Variants of a minibinder against ribosomal protein uL22

The starting design is a 64-residue minibinder, two helices joined by an acidic loop, set against bacterial uL22, a protein of the large ribosomal subunit. All structures and binding outcomes here are computed predictions, not measurements.

Target sequence: MTSAKAITKYVRISPRKIRLAAGLIRNLPVEEASFQLQVANSKGGKLLKKTLDSAVANAETQHDLKREEMKVIEVRVDEGPRIKRARPRSRGSRHPIQKKTSHLTVVVGKE

Starting design: SKEMLRRIRIRIARLKMTQKRLQRKLDKDDDDDEDSPEGVRIIRAIERRHAIVARLYGILKANQ

Predicted structure:
């Protein structure tokens, strides 16, 4: 059980949208996971790929693992705080808008 | 058969094209719109296409 992780907090994309990309990479080798995120070409997928790359770099540094030996062990998408926004178009009675955020965790390693 | 596998690959390509269009539409909307009827519909449409593509790849793999 040799693993490393990376966390990206306060991502301005909702958990539900990112989970579409997270579902593409669970339990895949790192090379396959990176490819799937690249071809998906979504906002959540790009951020998840950045987090994946960070986790891989940590594993290379911390455990001297080779990229081709690694697989995605865990992908977590947690709900972060919501950011309140008001639409700036006009003054008047308007419903405030809440932008959802997420925290991404990617764990890679060798089993 | 070769023709069946070719038709499956064409279907996968069409599903991925539609999925890409839906993803661009979803990415264009504000994050708050994911709970709207349109946002829910788009997400479900993407999820359905992910499932169909996975099943079709399974068929291609079984016939290698």
């Amino acid at each position: 059980m040799t693993s490393a992780k990376a966390i990206t907090k306060y991502v301005r994309i909702s958990p539900r949208k990112i989970r579409l990309a997270a579902g593409l990479i669970r339990n895949l080798p790192v090379e396959e996971a990176s490819f799937q995120l690249q071809v998906a070409n979504s906002k959540g997928g790009k951020l998840l790929k950045k987090t994946l790359d960070s986790a891989v770099a940590n594993a290379e540094t911390q455990h001297d693992l080779k990229r081709e030996e690694m697989k995605v062990i865990e992908v977590r998408v947690d709900e972060g705080p919501r950011i309140k926004r008001a639409r700036p178009r006009s003054r008047g009675s308007r419903h405030p808008i809440q932008k959802k955020t997420s925290h991404l965790t990617v764990v890679v390693g060798k089993e | 058969s070769k023709e069946m596998l070719r038709r499956i690959r064409i279907r996968i390509a069409r599903l991925k094209m539609t999925q890409k269009r839906l993803q661009r539409k979803l990415d264009k909307d504000d994050d708050d719109d994911e709970d709207s009827p349109e946002g829910v519909r788009i997400i479900r449409a993407i999820e359905r296409r992910h499932a169909i593509v996975a099943r079709l790849y399974g068929i291609l793999k079984a016939n290698q």

On the binder's first helix, Gln23, Leu26 and Asp27 rest against target Ser42, Lys17 and Lys43, respectively. The loop forms salt bridges with target Lys17, Lys99 and Lys100. On the second helix, Ile43, Ile46 and Glu47 gather around target Leu20, and His50 lies against target Leu24. This design is the first baseline.

Round 1 edits aspartate 27 to glutamine. Predicted result against the baseline: worse. The aspartate lies against target Lys43 and hydrogen-bonds to its backbone. The variant cannot be placed reliably, so it is only an inference that a longer, neutral side chain suits this lysine less well. Asp27 stays.

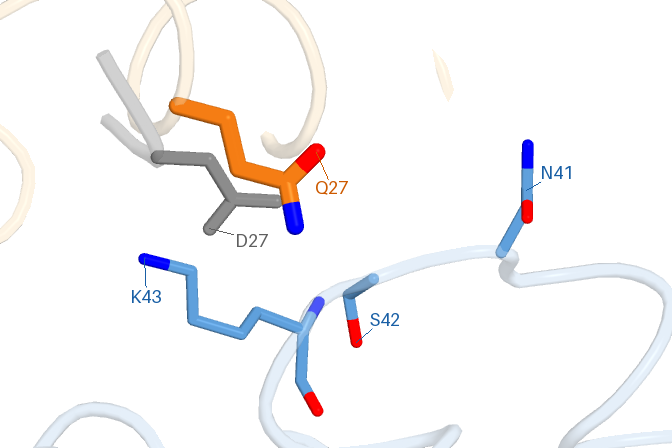
Aspartate 27 to glutamine near target Asn41, Ser42 and Lys43, with the old side chain gray, the new one orange and target residues blue. Each close-up shows one of several predicted models, with close polar atoms joined by dashes; the text follows the consensus of the predictions, so the two can differ.

In round 2, the binder with aspartate 31 to serine and isoleucine 43 to lysine should bind far less avidly than the baseline. Binder Asp31 pairs with target Lys17, while Ile43 covers target Arg16 and Leu20. No dependable pose emerges. Removing an acid and adding a lysine could both hurt against this basic surface, and neither edit is kept.

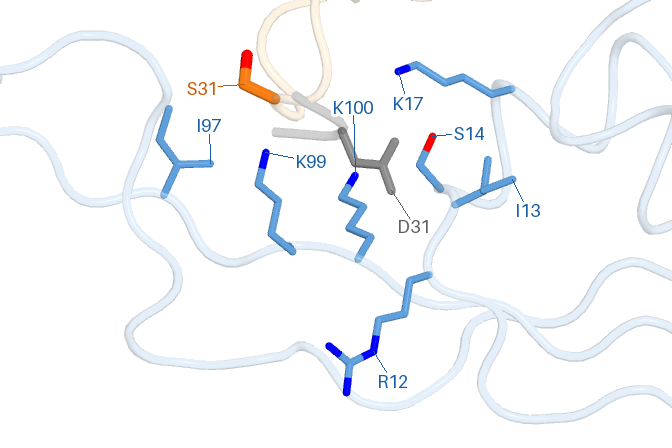
Aspartate 31 to serine, with target Ser14, Lys17 and Lys100 among the residues drawn.

Round 3 changes aspartate 31 to tryptophan and aspartate 35 to tyrosine. This variant should bind less tightly than the baseline. The aspartates form salt bridges with target Lys17 and Lys100, which aromatic rings cannot supply. The new pose is uncertain, and the two effects cannot be separated. The baseline stands.

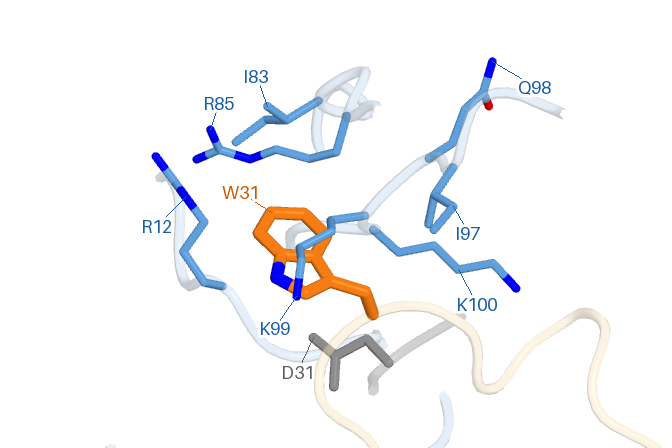
Aspartate 31 to tryptophan, laid onto the earlier pose, near target Arg12 and Ile97 through Lys100.

Round 4 is aspartate 32 to valine, and the call is that predicted binding is flat. The aspartate only grazes target residues 97 to 100, and the valine only grazes target Lys17. Neither appears to contribute much, and Asp32 stays.

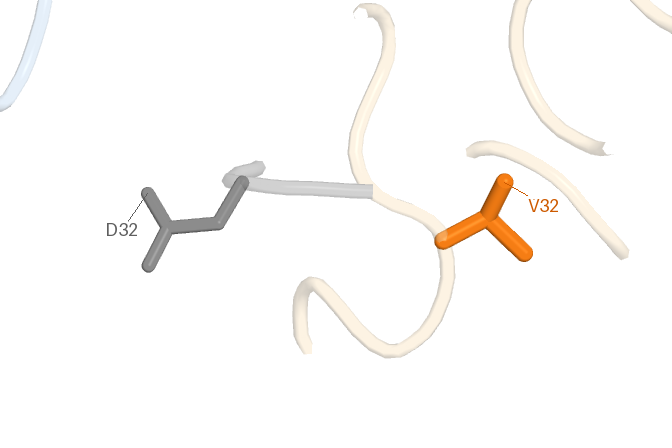
Aspartate 32 to valine, with the old binder laid onto the new pose and no target residue close enough to draw.

Round 5 combines lysine 16 to asparagine with glutamine 19 to valine. According to the prediction, the pair makes the binder better at holding the target. Neither original residue has a steady contact. Afterward, Asn16 just brushes target Val39 and Val19 still has no partner, but binder Lys61 gains a salt bridge with target Glu32. The local contacts do not explain the gain. Both edits enter the baseline.

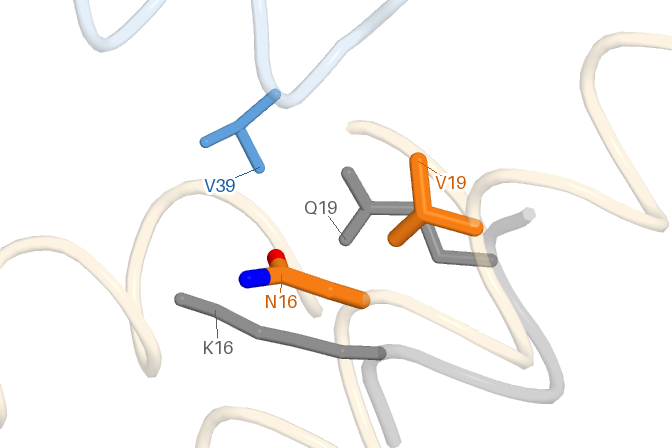
Lysine 16 to asparagine and glutamine 19 to valine, with target Val39.

Round 6 edits histidine 50 to phenylalanine. Predicted result against the baseline: far worse. The histidine sits against target Leu24, and the variant has no trustworthy placement. A somewhat larger rigid ring with no hydrogen-bonding groups may fit this spot poorly. His50 stays.

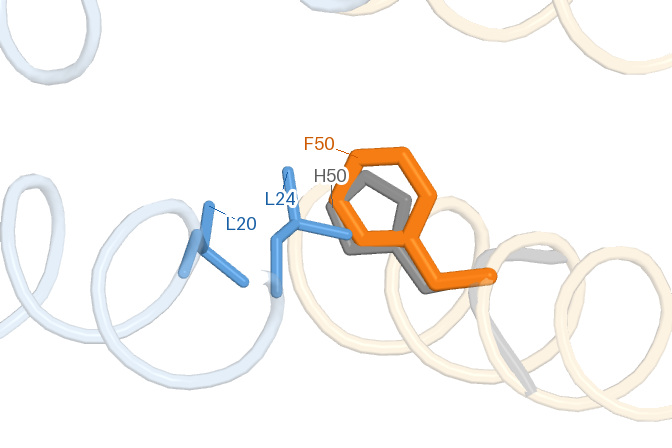
Histidine 50 to phenylalanine, laid onto the earlier pose, beside target Leu20 and Leu24.

In round 7, the binder with aspartate 29 to isoleucine should bind more avidly than the baseline. Either residue hydrogen-bonds to target Lys17 through its own backbone, so that contact needs no acid. Binder Glu34 gains a salt bridge with the same lysine, while Leu26 and Asp27 lose hydrogen bonds to target Lys17 and Lys43, respectively. The branched side chain may shift how the loop settles, though the contacts give no clear answer. Ile29 is carried forward.

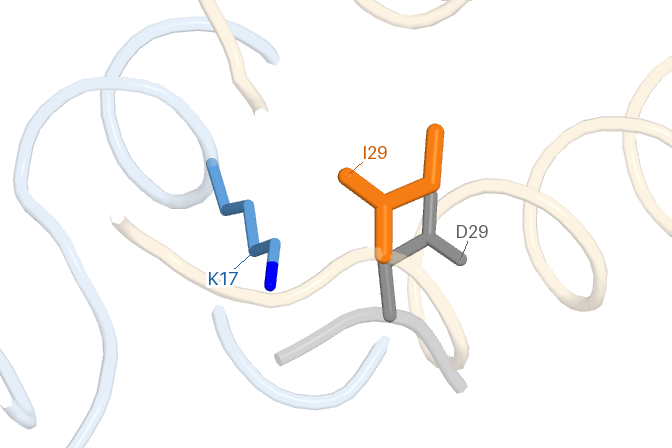
Aspartate 29 to isoleucine beside target Lys17.

Round 8 changes asparagine 16 to glutamine and lysine 61 to glutamate. The variant is expected to bind less tightly than the baseline. Gln16 makes fuller contact with target Val39, but position 61 loses its salt bridge with target Glu32. Reversing the charge opposite an acid is the likelier cause, although it is not tested alone. Both edits are dropped.

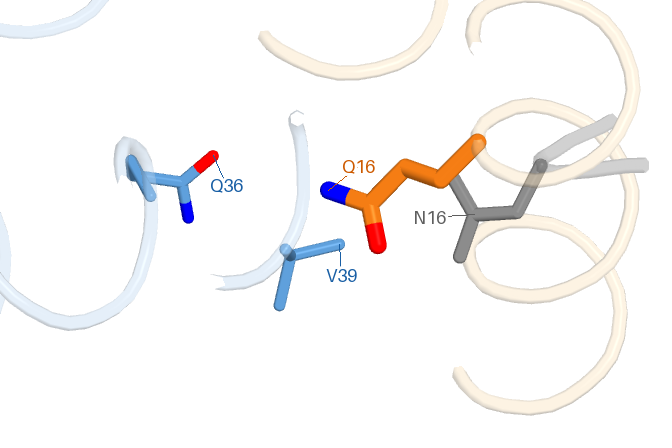
Asparagine 16 to glutamine near target Gln36 and Val39.

For round 9, leucine 26 to glutamate, the call is that modelled binding is sharply down. The leucine leans on target Lys17, and the variant finds no convincing pose. An acid might seem a natural partner for lysine, but much of a lysine side chain is hydrocarbon, which leucine probably covers better. Leu26 stays.

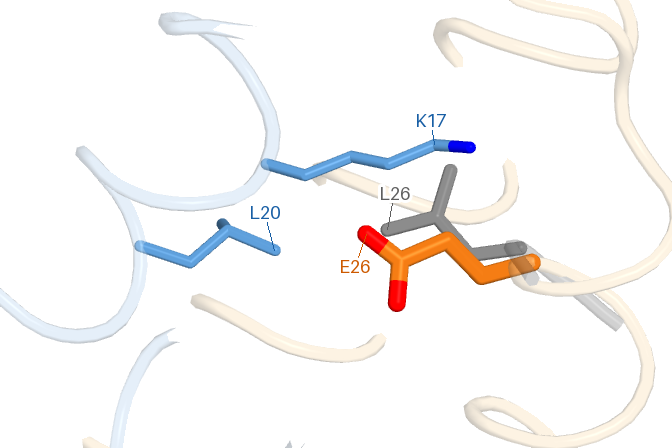
Leucine 26 to glutamate beside target Lys17 and Leu20.

Round 10 pairs glutamine 23 to threonine with glutamate 34 to serine. By the prediction, the binder becomes far worse at holding the target. Thr23 still meets target Ser42. Ser34 still touches target Lys17, but lacks the glutamate's salt bridges to target Lys17 and Lys100, its hydrogen bond to Ser14 and its contact with Arg16. These losses point to position 34, though other loop contacts also shift. Neither edit is kept.

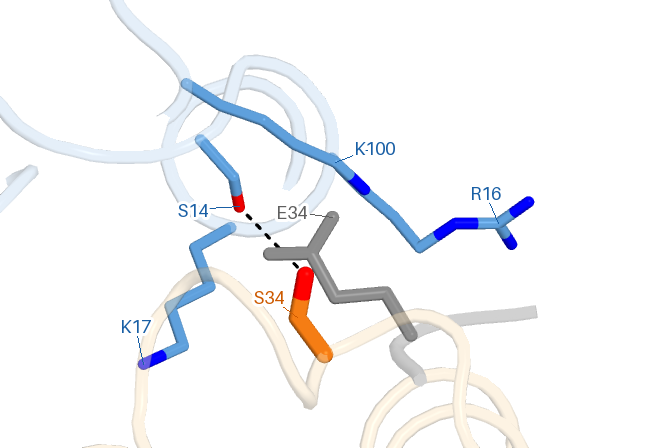
Glutamate 34 to serine among target Ser14, Arg16, Lys17 and Lys100.

Round 11 edits glutamine 23 to leucine. Predicted result against the baseline: far better. Where glutamine rests on target Ser42, leucine settles onto the nonpolar patch of target Leu20, Ala21 and Leu24. Binder Asn16, Val19 and Lys20 now reach Leu24 too. Burying this patch seems to outweigh the contacts lost, which include loop salt bridges to target Arg87 and Lys17. Leu23 joins the baseline.

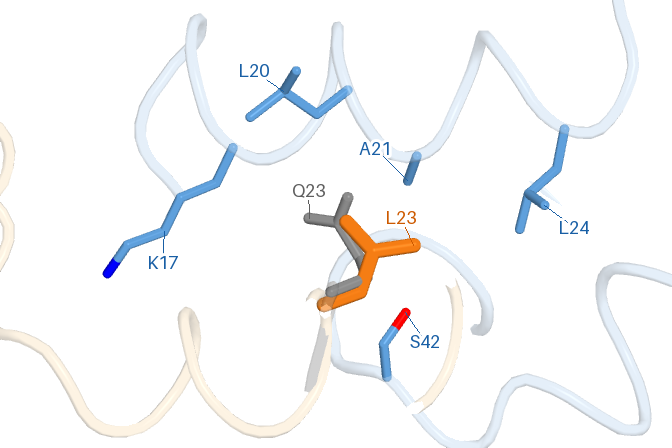
Glutamine 23 to leucine, with the old binder laid onto the new pose, near target Leu20, Ala21, Leu24 and Ser42.

In round 12, the binder with aspartate 31 to methionine should bind about as avidly as the baseline. The salt bridge to target Lys17 gives way to packing against target Ile13, Ser14, Lys99 and Lys100, and neighboring contacts rearrange. The added packing may offset the lost charge pairing, so an acid looks dispensable here. With no gain, Asp31 stays.

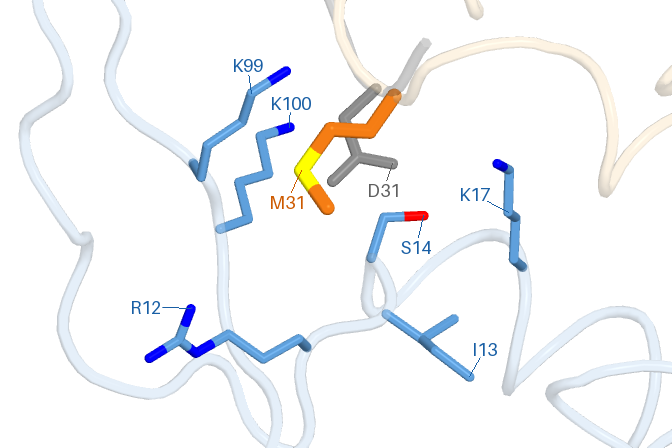
Aspartate 31 to methionine among target Ile13, Ser14, Lys17, Lys99 and Lys100.

Round 13 changes histidine 50 to asparagine, and the variant should bind less tightly than the baseline. In the current pose, histidine hydrogen-bonds to the backbone of target Leu20 and lies against target Gly23 and Leu24. The smaller asparagine keeps only the hydrogen bond, which suggests that the packing matters. The edit is dropped.

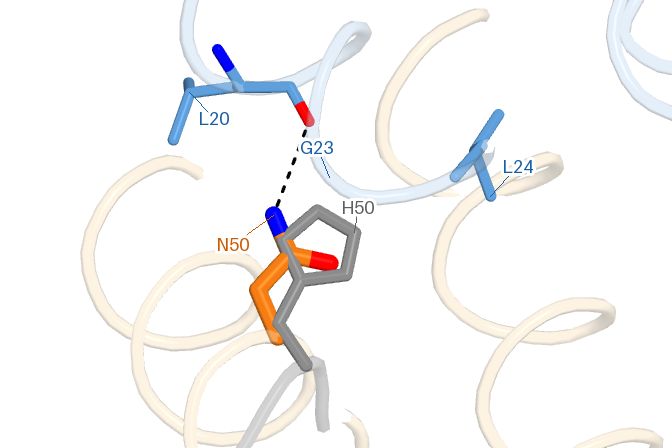
Histidine 50 to asparagine beside target Leu20, Gly23 and Leu24.

Round 14 is glutamate 34 to histidine, and the call is that computed binding is down steeply. Glutamate hydrogen-bonds to target Ser14, lies along Lys17 and pairs with Lys100. Histidine only skims the first two. This single edit supports the reading from round 10 that this basic site favors an acid. Glu34 stays.

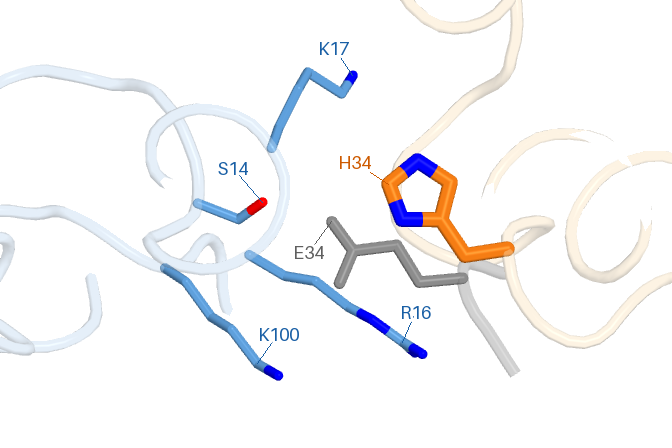
Glutamate 34 to histidine among target Ser14, Arg16, Lys17 and Lys100.

Round 15 tries lysine 20 to alanine. According to the prediction, the binder is no better or worse at holding the target. The lysine touches target Leu24, Val39 and Ala40 and hydrogen-bonds to Gln36, whereas alanine reaches only Ala40. Those extra contacts apparently add little on balance. The baseline keeps Lys20.

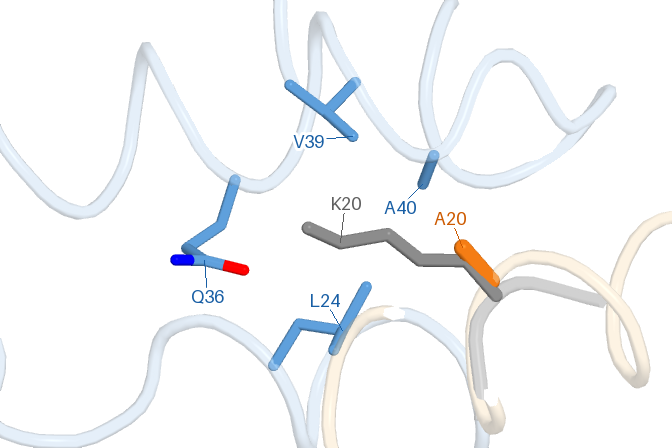
Lysine 20 to alanine near target Leu24, Gln36, Val39 and Ala40.

Round 16 repeats lysine 20 to alanine and adds histidine 50 to glutamine. Predicted result against the baseline: worse. Ala20 again touches only target Ala40. Gln50 retains the bond to target Leu20 and the contact with Gly23, but loses Leu24. Because the alanine alone is neutral, the glutamine is the probable cause. Neither is carried forward.

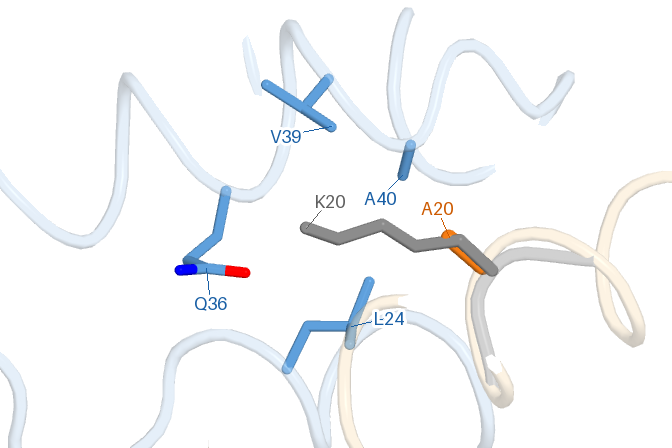
Lysine 20 to alanine in the paired variant, with target Leu24, Gln36, Val39 and Ala40.

In round 17, the binder with histidine 50 to leucine and tyrosine 57 to arginine should bind about as avidly as the baseline. Leu50 gives up the hydrogen bond and the contact with target Leu24, and sits against target Leu20 and Gly23. Arg57 meets target Leu28, as the tyrosine does. Nonpolar packing may replace the bond, or the arginine may mask a loss. The baseline is unchanged.

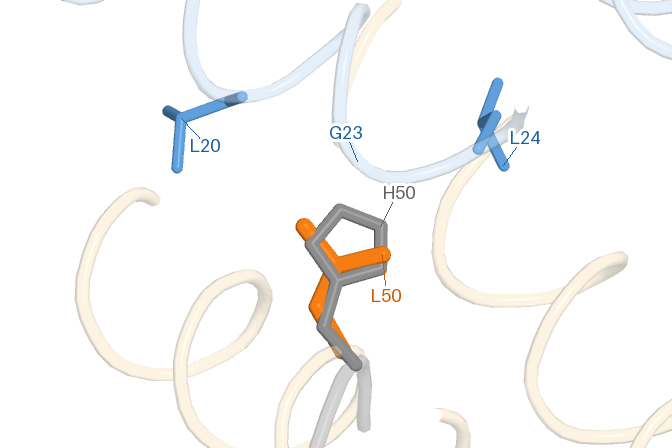
Histidine 50 to leucine beside target Leu20, Gly23 and Leu24.

Round 18 changes leucine 23 to methionine and histidine 50 to glutamine. This variant is expected to bind far less tightly than the baseline. Met23 keeps the leucine's partners and adds target Ser42, yet binder Asn16 and Val19 come off target Leu24. Gln50 holds only the hydrogen bond to target Leu20. The longer methionine may displace the first helix and compound the glutamine's cost, but it is not tested alone. Both edits are dropped.

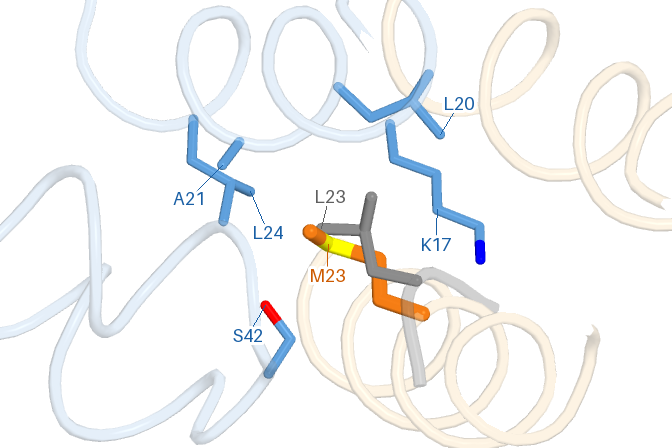
Leucine 23 to methionine near target Leu20, Ala21, Leu24 and Ser42.

The best-ranked design carries lysine 16 to asparagine, glutamine 19 to valine, glutamine 23 to leucine and aspartate 29 to isoleucine. It has a confidently modelled interface and is predicted to bind far better than the start.

Final design: SKEMLRRIRIRIARLNMTVKRLLRKLDKIDDDDEDSPEGVRIIRAIERRHAIVARLYGILKANQ

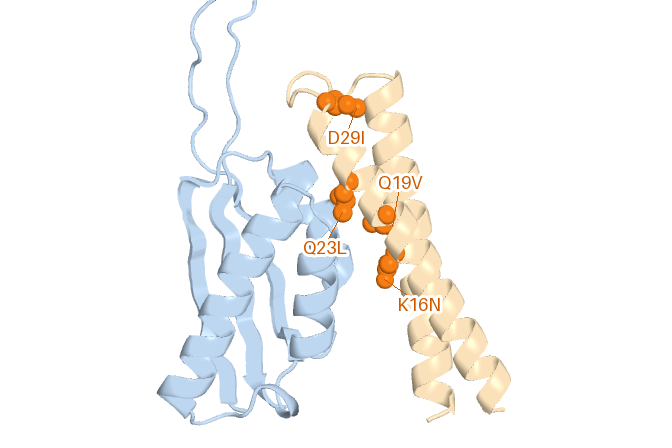
The final complex, with the target pale blue, the binder pale orange and side chains that differ from the start as orange spheres.

The predictions favor a binder that covers the nonpolar patch at target Leu20, Ala21 and Leu24. Leucine at binder position 23 is the clearest contributor, with Asn16, Val19, Ile43 and Ile46 around the same patch. Histidine suits position 50, where it both packs and hydrogen-bonds. Phenylalanine and the amides fare worse there, and leucine holds level in its one pairing, with Arg57.

Against the target's basic surface, the predictions favor glutamate at binder position 34, aspartate at 27 and a nonpolar leucine at 26. Acid is not needed throughout the loop: isoleucine is preferred at 29, and positions 31 and 32 each tolerate a nonpolar replacement. The changes they most clearly disfavor are removing the acid at 34, putting one at 26 and placing phenylalanine at 50. Paired edits also argue, less firmly, against lysine at 43, glutamate at 61 and methionine at 23.